The target is a tail fiber assembly protein from Pseudomonas: MYKLTENPDAVIRLDDGSSIPRGHRWWDDYEAWLAGGNTPEPAFTDEELAAKAAAEAAAIESAWRDGEMQVAQQNVTAIDFGDESVPGTAAEWKAYWLELRAWKEGAEGWPDSAHRAARPA

The starting nanobody, numbered sequentially along its chain: EVQLAESGGGLVEPGGSLRLSCAASGRISGFLREGWGRQAPGKQRELVATITDSGRTYYVDSVKGRFTISRDNAKNTVYLQMNSLKPEDTAVYYCNALSPGYYAGLTESWGQGTQVTVSS

Computed backbone of the complex, before any changes:
């Protein structure tokens, strides 16, 4: 029985925990076992994979939120100085900023992008 | 994800030959193992021939010496040369691939199958 690692050129033999690199004399035993229709265990559990996917989604949402918070601050300033090309009101952009600030781990729907706050129209 | 498309099946007389092809497409980062399975009526699907990344091959006893698996990496295509065909080789033949997935996971893929019928 064998397990994959993050290194495509190394496997772990589960019987004794040996790390077997490609080119080692025991690599042929692994290849024979694999050829016979056996399947190695993946390097990460389903739980570990879900955690990695959640962390990536959270990183994406954090970057989006931080960028949007900057846009909201800029638009409040622009409206306060009389820039009529910005849609919405300063109050609406301030409310949007507060919603974004709450968009973090623990928020309902986090980190699903379908739950993002929407810009003032 | 990897998509597998088989071709080359058909009707052949006993003692005849067929060559099956399996073209792989989609997101291909390599294969740990590729192969062919078959499913005869009323039976479970069985792997009959495999080839690993290093080129090591395996054949089930019932096809040894008659079937040859080979691979063309430039075309992402695996072949099964079937010689000296017998009626008991009649089955739907499926291409199979075991590929590394995202986060060093594993994905096993099967094609849709191609019918091979060996009959007088």
């Amino acid at each position: 029985m064998y397990k994959l690692t993050e290194n495509p050129d190394a496997v772990i033999r589960l019987d004794d925990g040996s790390s077997i690199p490609r080119g080692h004399r025991w690599w042929d035993d692994y290849e024979a076992w694999l050829a016979g229709g056996n399947t190695p265990e993946p390097a990460f559990t389903d739980e570990e994979l879900a955690a990695k996917a959640a962390a990536e989604a959270a990183a994406i949402e954090s970057a989006w939120r931080d960028g949007e918070m900057q846009v909201a601050q800029q638009n409040v300033t622009a409206i306060d100085f009389g820039d009529e090309s910005v849609p919405g009101t300063a109050a609406e952009w301030k409310a949007y900023w507060l919603e974004l600030r709450a968009w973090k781990e623990g928020a309902e729907g986090w980190p699903d992008s379908a739950h993002r706050a929407a810009r003032p129209a | 994800e990897v998509q597998l498309a088989e071709s080359g099946g058909g009707l052949v007389e006993p003692g005849g030959s067929l060559r099956l092809s399996c073209a792989a497409s989609g997101r291909i980062s390599g294969f740990l193992r590729e192969g062919w399975g078959r499913q005869a009526p009323g039976k479970q699907r069985e792997l009959v021939a495999t080839i690993t990344d290093s080129g090591r091959t395996y054949y089930v006893d019932s096809v040894k010496g008659r079937f040859t698996i080979s691979r063309d990496n430039a075309k992402n295509t695996v072949y099964l040369q079937m010689n000296s065909l017998k009626p008991e080789d009649t089955a739907v033949y499926y291409c199979n691939a075991l590929s590394p997935g995202y986060y060093a996971g594993l994905t096993e893929s099967w094609g849709q199958g191609t019918q091979v019928t060996v009959s007088s």

All structures and binding effects described here were predicted by computation, and none was measured.

The first step was G105→R in the binder's CDR3, where the glycine only grazed target L4 and P42. It seemed that this mutation, placed in the starting design, was inconsequential for predicted binding. The arginine lay against target L49, and binder Y103 picked up target F44, but these contacts apparently added little. The starting design remained the running best.

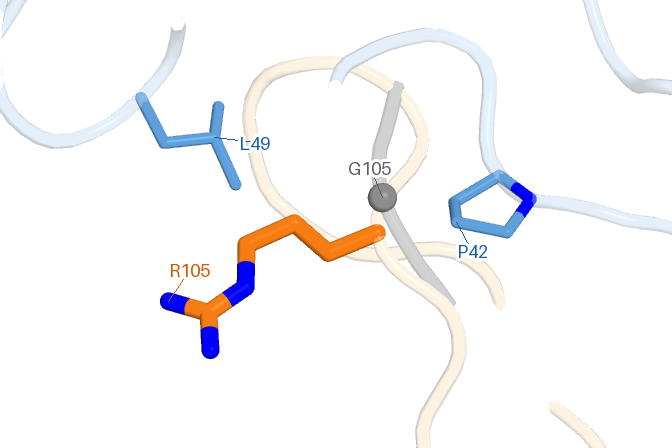
G105→R beside target P42 and L49, with the old side chain in gray, the new one in orange and target residues in blue. Here and below, any dashes link polar atoms that lie close in one sampled model; the description keeps to bonds found in a majority of the models.

Next came T50→D in CDR2, replacing a threonine that hydrogen-bonded to the backbone of target A35. For this variant, the computed strength of binding shrank sharply, and the mutation was dropped. No reliable bound arrangement emerged. A35 lies near the end of a helix, where backbone carbonyls tend to be exposed. A threonine hydroxyl can donate a hydrogen bond to such a group, whereas a charged aspartate cannot and would probably be repelled.

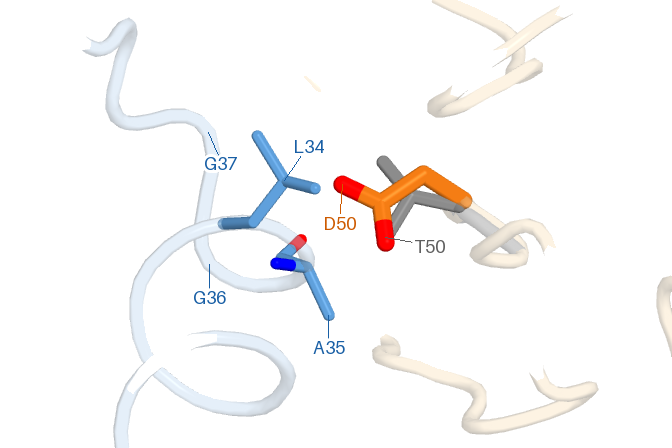
T50→D, overlaid on the earlier design's pose, near target L34, A35, G36 and G37.

P100→Y changed a CDR3 proline that had no lasting contact with the target. With the tyrosine in place, the binder appeared in the model to match the running best, which was retained. The ring just brushed target P8, and binder L32 added a contact with target L34. In this setting the ring presumably buried too little surface to matter.

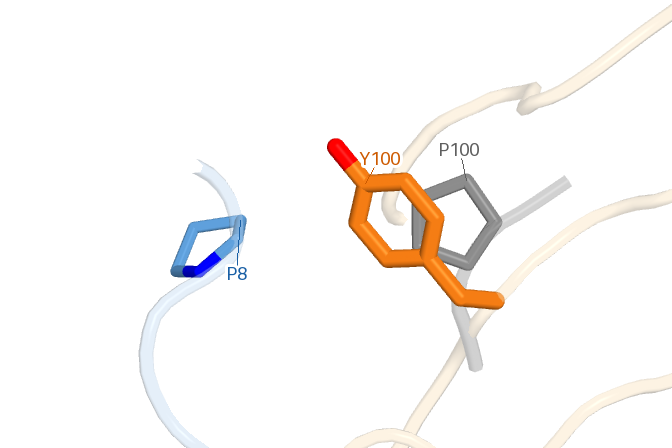
P100→Y near target P8.

S54→G/R56→I altered CDR2 where it faced a target helix. S54 had touched and hydrogen-bonded to target E31, while R56 had formed a salt bridge with target D28 and rested on E31 and A32. It seemed that the pair was favorable to predicted binding, and it became the running best. G54 bonded to E31 through its backbone, and I56 still covered E31 and A32, without the salt bridge. A compact nonpolar side chain may suit this helix face, and an exposed salt bridge is often worth little, but the step could not separate the two mutations.

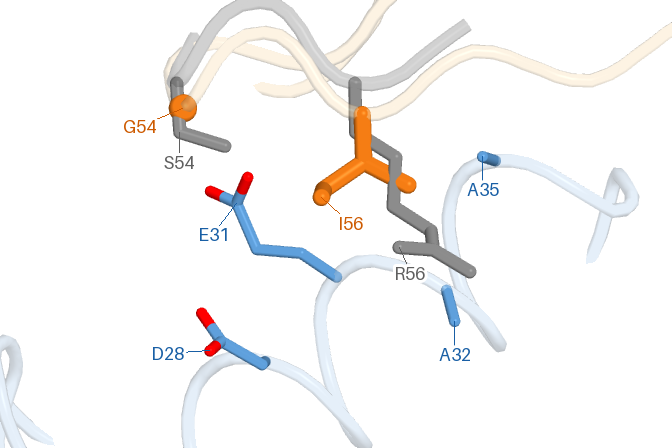
S54→G/R56→I with target D28, E31, A32 and A35.

The following step, L106→P, replaced a CDR3 leucine that leaned on target L4 and P40. The modelled strength of binding grew, and the proline was carried forward. It kept both contacts and added target T39 and P42, while binder L32 also reached P40. Its ring probably fitted closely against this proline-rich loop, and its restricted backbone may have steadied CDR3.

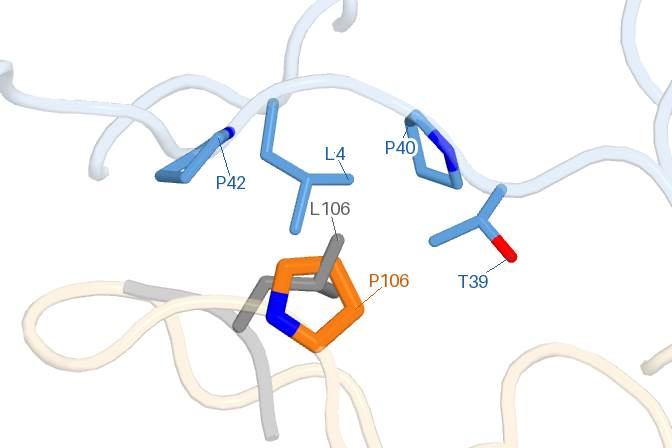
L106→P among target L4, T39, P40 and P42.

A104→G removed the methyl group from a CDR3 residue with no regular partner on the target. With this mutation in place, the binder was predicted to perform like the running best, so it was not adopted. The glycine skimmed target L49, and binder Y102 met target F44. The methyl was apparently dispensable, but extra backbone freedom alone brought no gain.

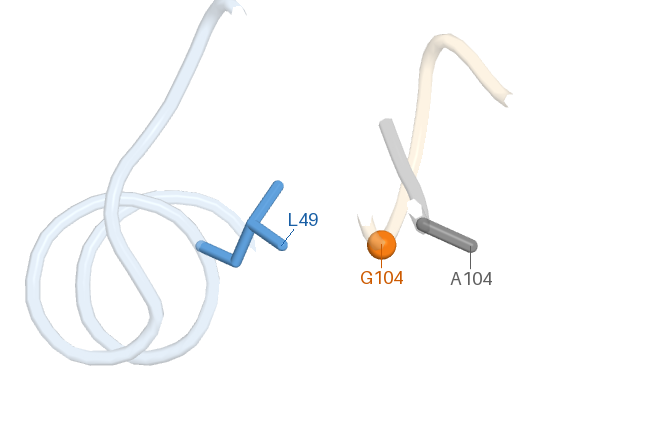
A104→G near target L49.

P100→Y/A104→G/G105→R then brought together three mutations already tried singly. In the running best, P100 grazed target L4, A104 had no stable contact and G105 grazed target P42. It seemed that the combination favored computed binding, and it became the new running best.

Y100 now lay on target L4 and P8 and hydrogen-bonded to the backbone of T5 and E6. G104 made a backbone-to-backbone hydrogen bond with target A43. R105 rested on target P42, bonded to the backbone of F44 and formed a salt bridge with D46. Binder Y103 gained a hydrogen bond to target E56, although binder L32 lost P40. None of the single mutations had produced these polar contacts, so the three probably cooperated, perhaps with the glycine letting the loop settle. P106, absent when Y100 and R105 were first tried, may also have helped.

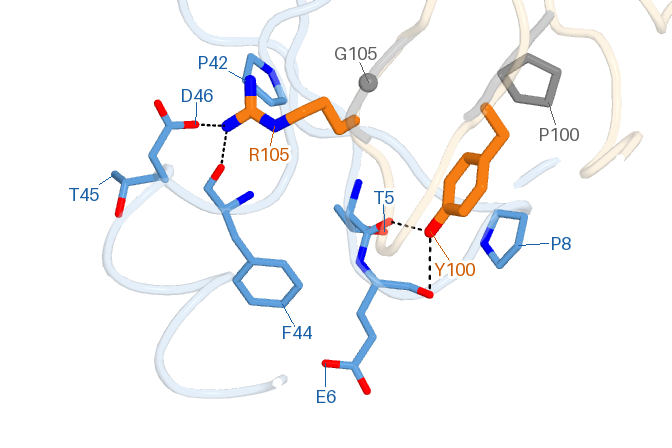
P100→Y and G105→R with target T5, E6, P8, P42, F44, T45 and D46.

T52→Y/T57→L enlarged two CDR2 threonines. T52 had hydrogen-bonded to target E31 and nestled against E31, L34 and A35, whereas T57 had only brushed A35. For this variant, predicted binding weakened greatly, and the pair was discarded. The model could not place the binder with confidence. A tyrosine was plausibly too large for the snug site at position 52, though the leucine could have contributed.

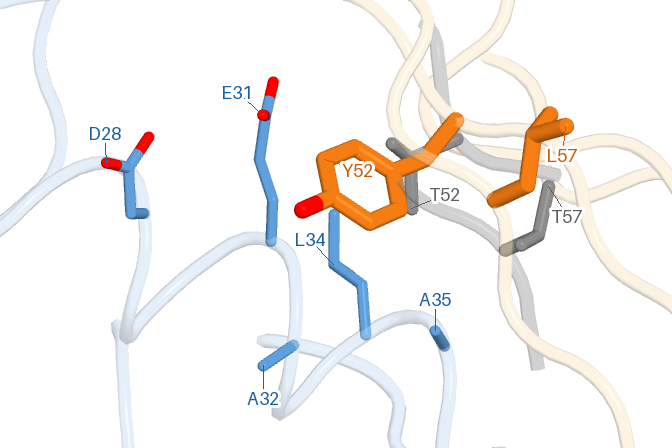
T52→Y/T57→L near target D28, E31, A32, L34 and A35.

Y58→I/Y100→M replaced two binder tyrosines. Y58, in CDR2, had covered target A35 and G36, and Y100 had combined contact with target L4 and P8 with backbone bonds to T5 and E6. With both mutations in place, the binder was expected to underperform the running best, which stood. I58 reached only A35, and M100 kept the nonpolar contacts but lost the hydrogen bonds. The missing hydroxyl at 100, the smaller surface at 58 or both could explain the decline.

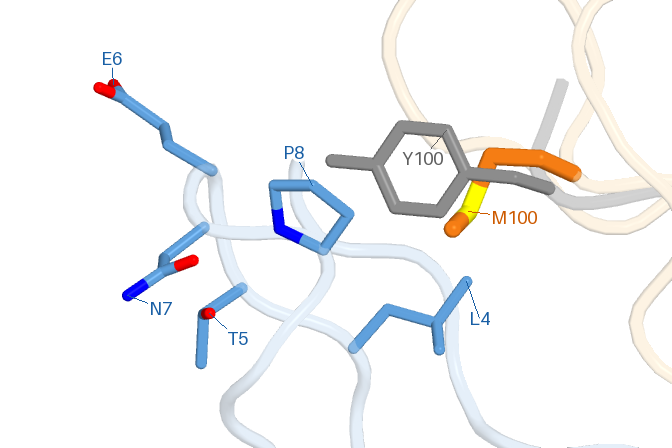
Y100→M with target L4, T5, E6, N7 and P8.

I56→A/L98→G/Y100→Q involved both CDR2 and CDR3. I56 had rested on target E31 and A32, L98 on target T39, and Y100 on the stretch from target L4 to P8. It seemed that this set was strongly unfavorable to modelled binding, and it was not kept. A56 retained only E31, G98 had no persistent contact and Q100 touched only P8. In CDR1, L32 traded target L4 for P40, and R33 lost its hold on target L34. Removing so much nonpolar surface probably loosened the whole interface, with no single mutation identifiable as the cause.

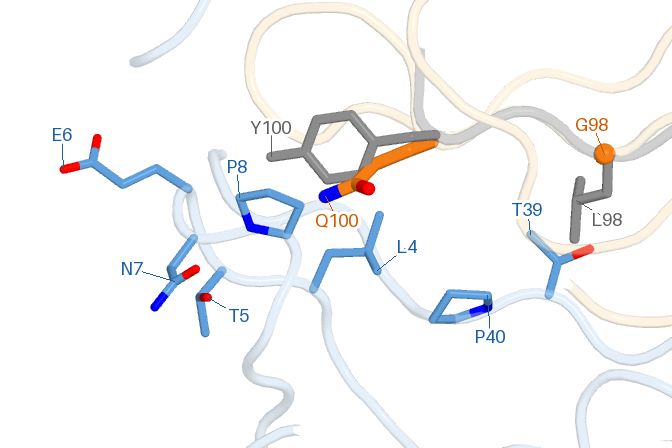
L98→G and Y100→Q with target L4, T5, E6, N7, P8, T39 and P40.

L32→V shortened a CDR1 leucine that spanned target L4 and L34. The computed strength of binding shrank, so the leucine stayed. Valine reached L34 but not L4. Binder R33 also lost contact with target A35, and binder I56 with target A32. Binder P106 gained target E41, and binder D53 no longer sat close to the similarly charged target E31, but these shifts did not compensate. Leucine's length was probably needed to bridge the two target leucines.

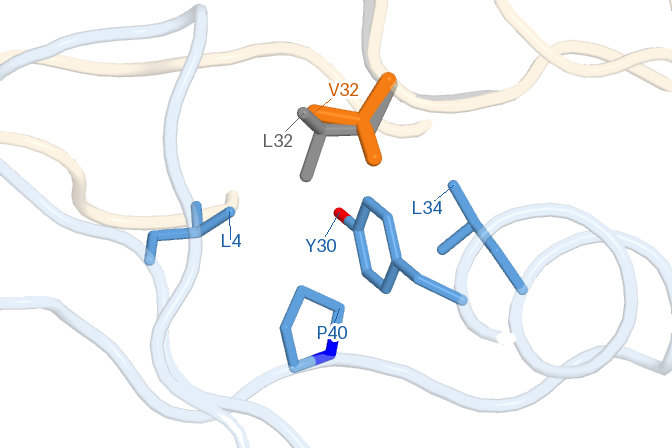
L32→V among target L4, Y30, L34 and P40.

I56→K/R105→T added a positive charge to CDR2 and removed one from CDR3. I56 had covered target E31 and A32, while R105 had engaged target P42, F44 and D46. With this pair in place, the binder appeared to equal the running best in predicted binding and did not replace it. K56 kept the helix contacts and restored the salt bridge to target D28, while T105 only skimmed target P42 and L49. Binder P106 again gained E41, and binder D53 again lost its closeness to E31. A gain may have offset a loss, or neither charge may have mattered much.

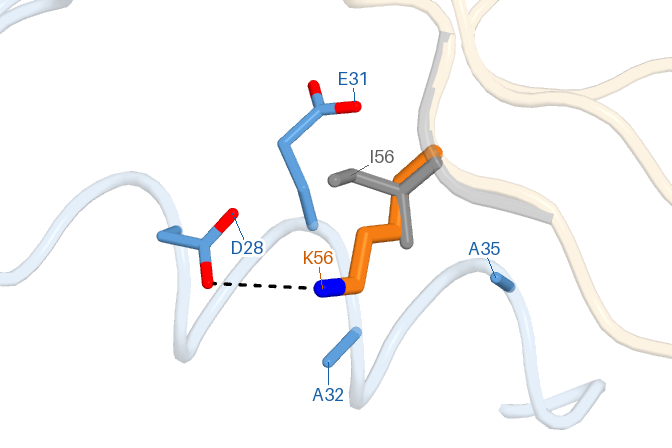
I56→K with target D28, E31, A32 and A35.

R105→H changed only the arginine, with its contact on target P42, backbone bond to F44 and salt bridge to D46. It seemed that this mutation made little difference to computed binding, and the running best was unchanged. Histidine lay against target P42 and L49 and made neither polar bond. Those bonds were therefore probably not essential, or the contact with L49 made up for them.

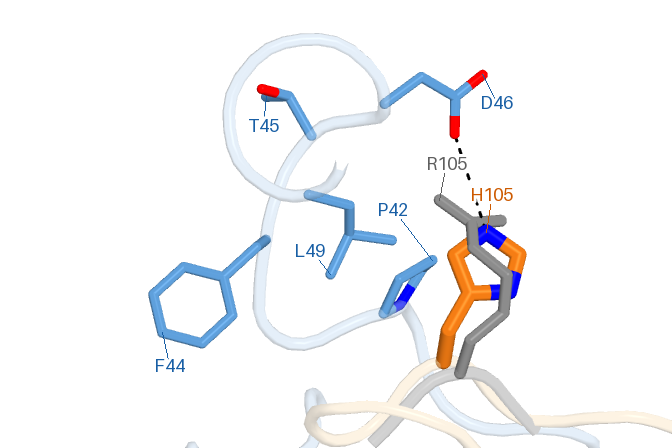
R105→H with target P42, F44, T45, D46 and L49.

T52→I/I56→G/Y102→S replaced the binder threonine bonded to target E31, the isoleucine lying on E31 and A32, and a CDR3 tyrosine resting on target L49. For this variant, the expected strength of binding fell, and it was set aside. I52 still touched E31, L34 and A35 but made no hydrogen bond, while G56 and S102 had no consistent contacts. The bonds from binder G54 to target E31 and from binder Y103 to target E56 also vanished, as did the closeness of binder D53 to E31. The cost likely came from several of these losses together.

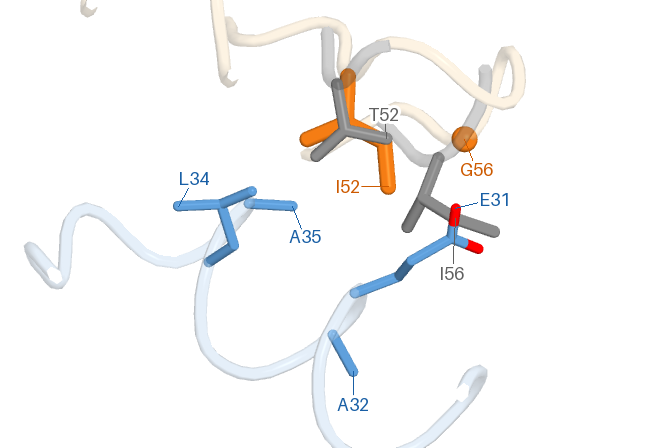
T52→I and I56→G with target E31, A32, L34 and A35.

R33→I/I56→Y changed CDR1 and CDR2. R33 had hydrogen-bonded to the backbone of target L34 and N38 and lain along L34, A35 and G37, while I56 had covered target E31 and A32. With these mutations in place, the binder was predicted to fall far below the running best, which was kept. I33 touched only L34 and A35, with no hydrogen bonds. Y56 added A35 to the contacts at its position, but binder Y58 lost target G36. Arginine probably suited the exposed carbonyls at the helix end, although crowding by the new tyrosine could not be excluded.

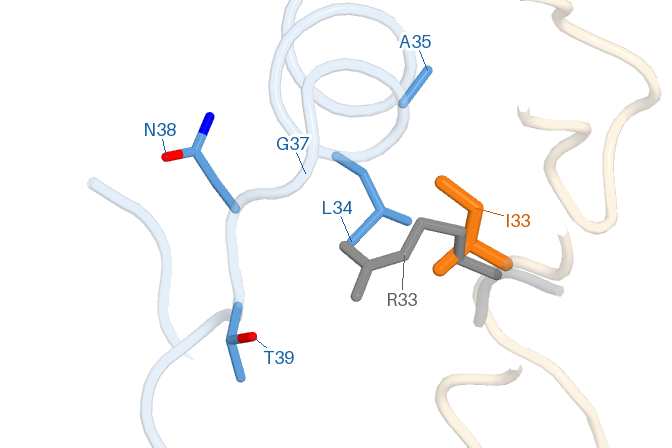
R33→I with target L34, A35, G37, N38 and T39.

The best design overall came from the seventh step and carried S54→G/R56→I/P100→Y/A104→G/G105→R/L106→P. It was predicted to bind far better than the starting nanobody, with moderate confidence in the modelled interface.

Its sequence was: EVQLAESGGGLVEPGGSLRLSCAASGRISGFLREGWGRQAPGKQRELVATITDGGITYYVDSVKGRFTISRDNAKNTVYLQMNSLKPEDTAVYYCNALSYGYYGRPTESWGQGTQVTVSS

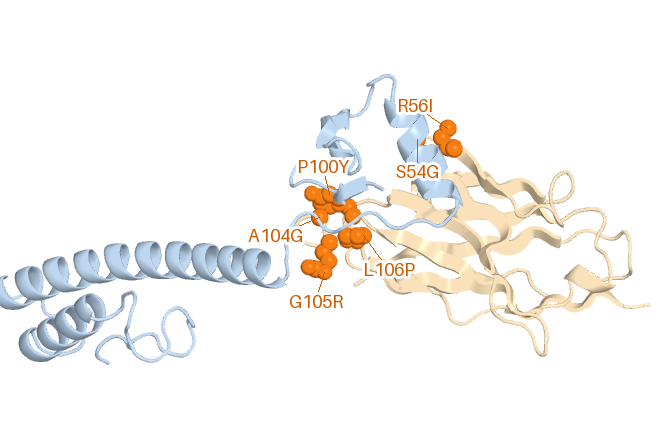
The whole final complex, with the target in pale blue, the binder in pale orange and the side chains that differ from the start as orange spheres.

Along the target helix and turn from E31 to N38, the predictions favored hydrogen-bond donors at binder R33, T50 and T52, with the residue at 52 kept small. They also favored G54 paired with I56, and a broad ring at Y58. Position 56 needed, it seemed, enough side chain to cover E31 and A32, but no particular charge. Around target L4 and the T39 to P42 loop, they favored nonpolar residues: a full-length leucine at binder 32, proline at 106 and probably leucine at 98.

In CDR3, the predictions favored Y100 reaching the backbone of target T5 and E6, in combination with G104 and a side chain at 105, where histidine served about as well as arginine. Y102 and Y103 covered the target surface around L49. The clearest things to avoid were a negative charge at binder 50 and a shorter residue at 32. Bulk at 52, loss of R33 and stripping several contacting side chains at once also looked unfavorable, although that evidence came only from combined mutations.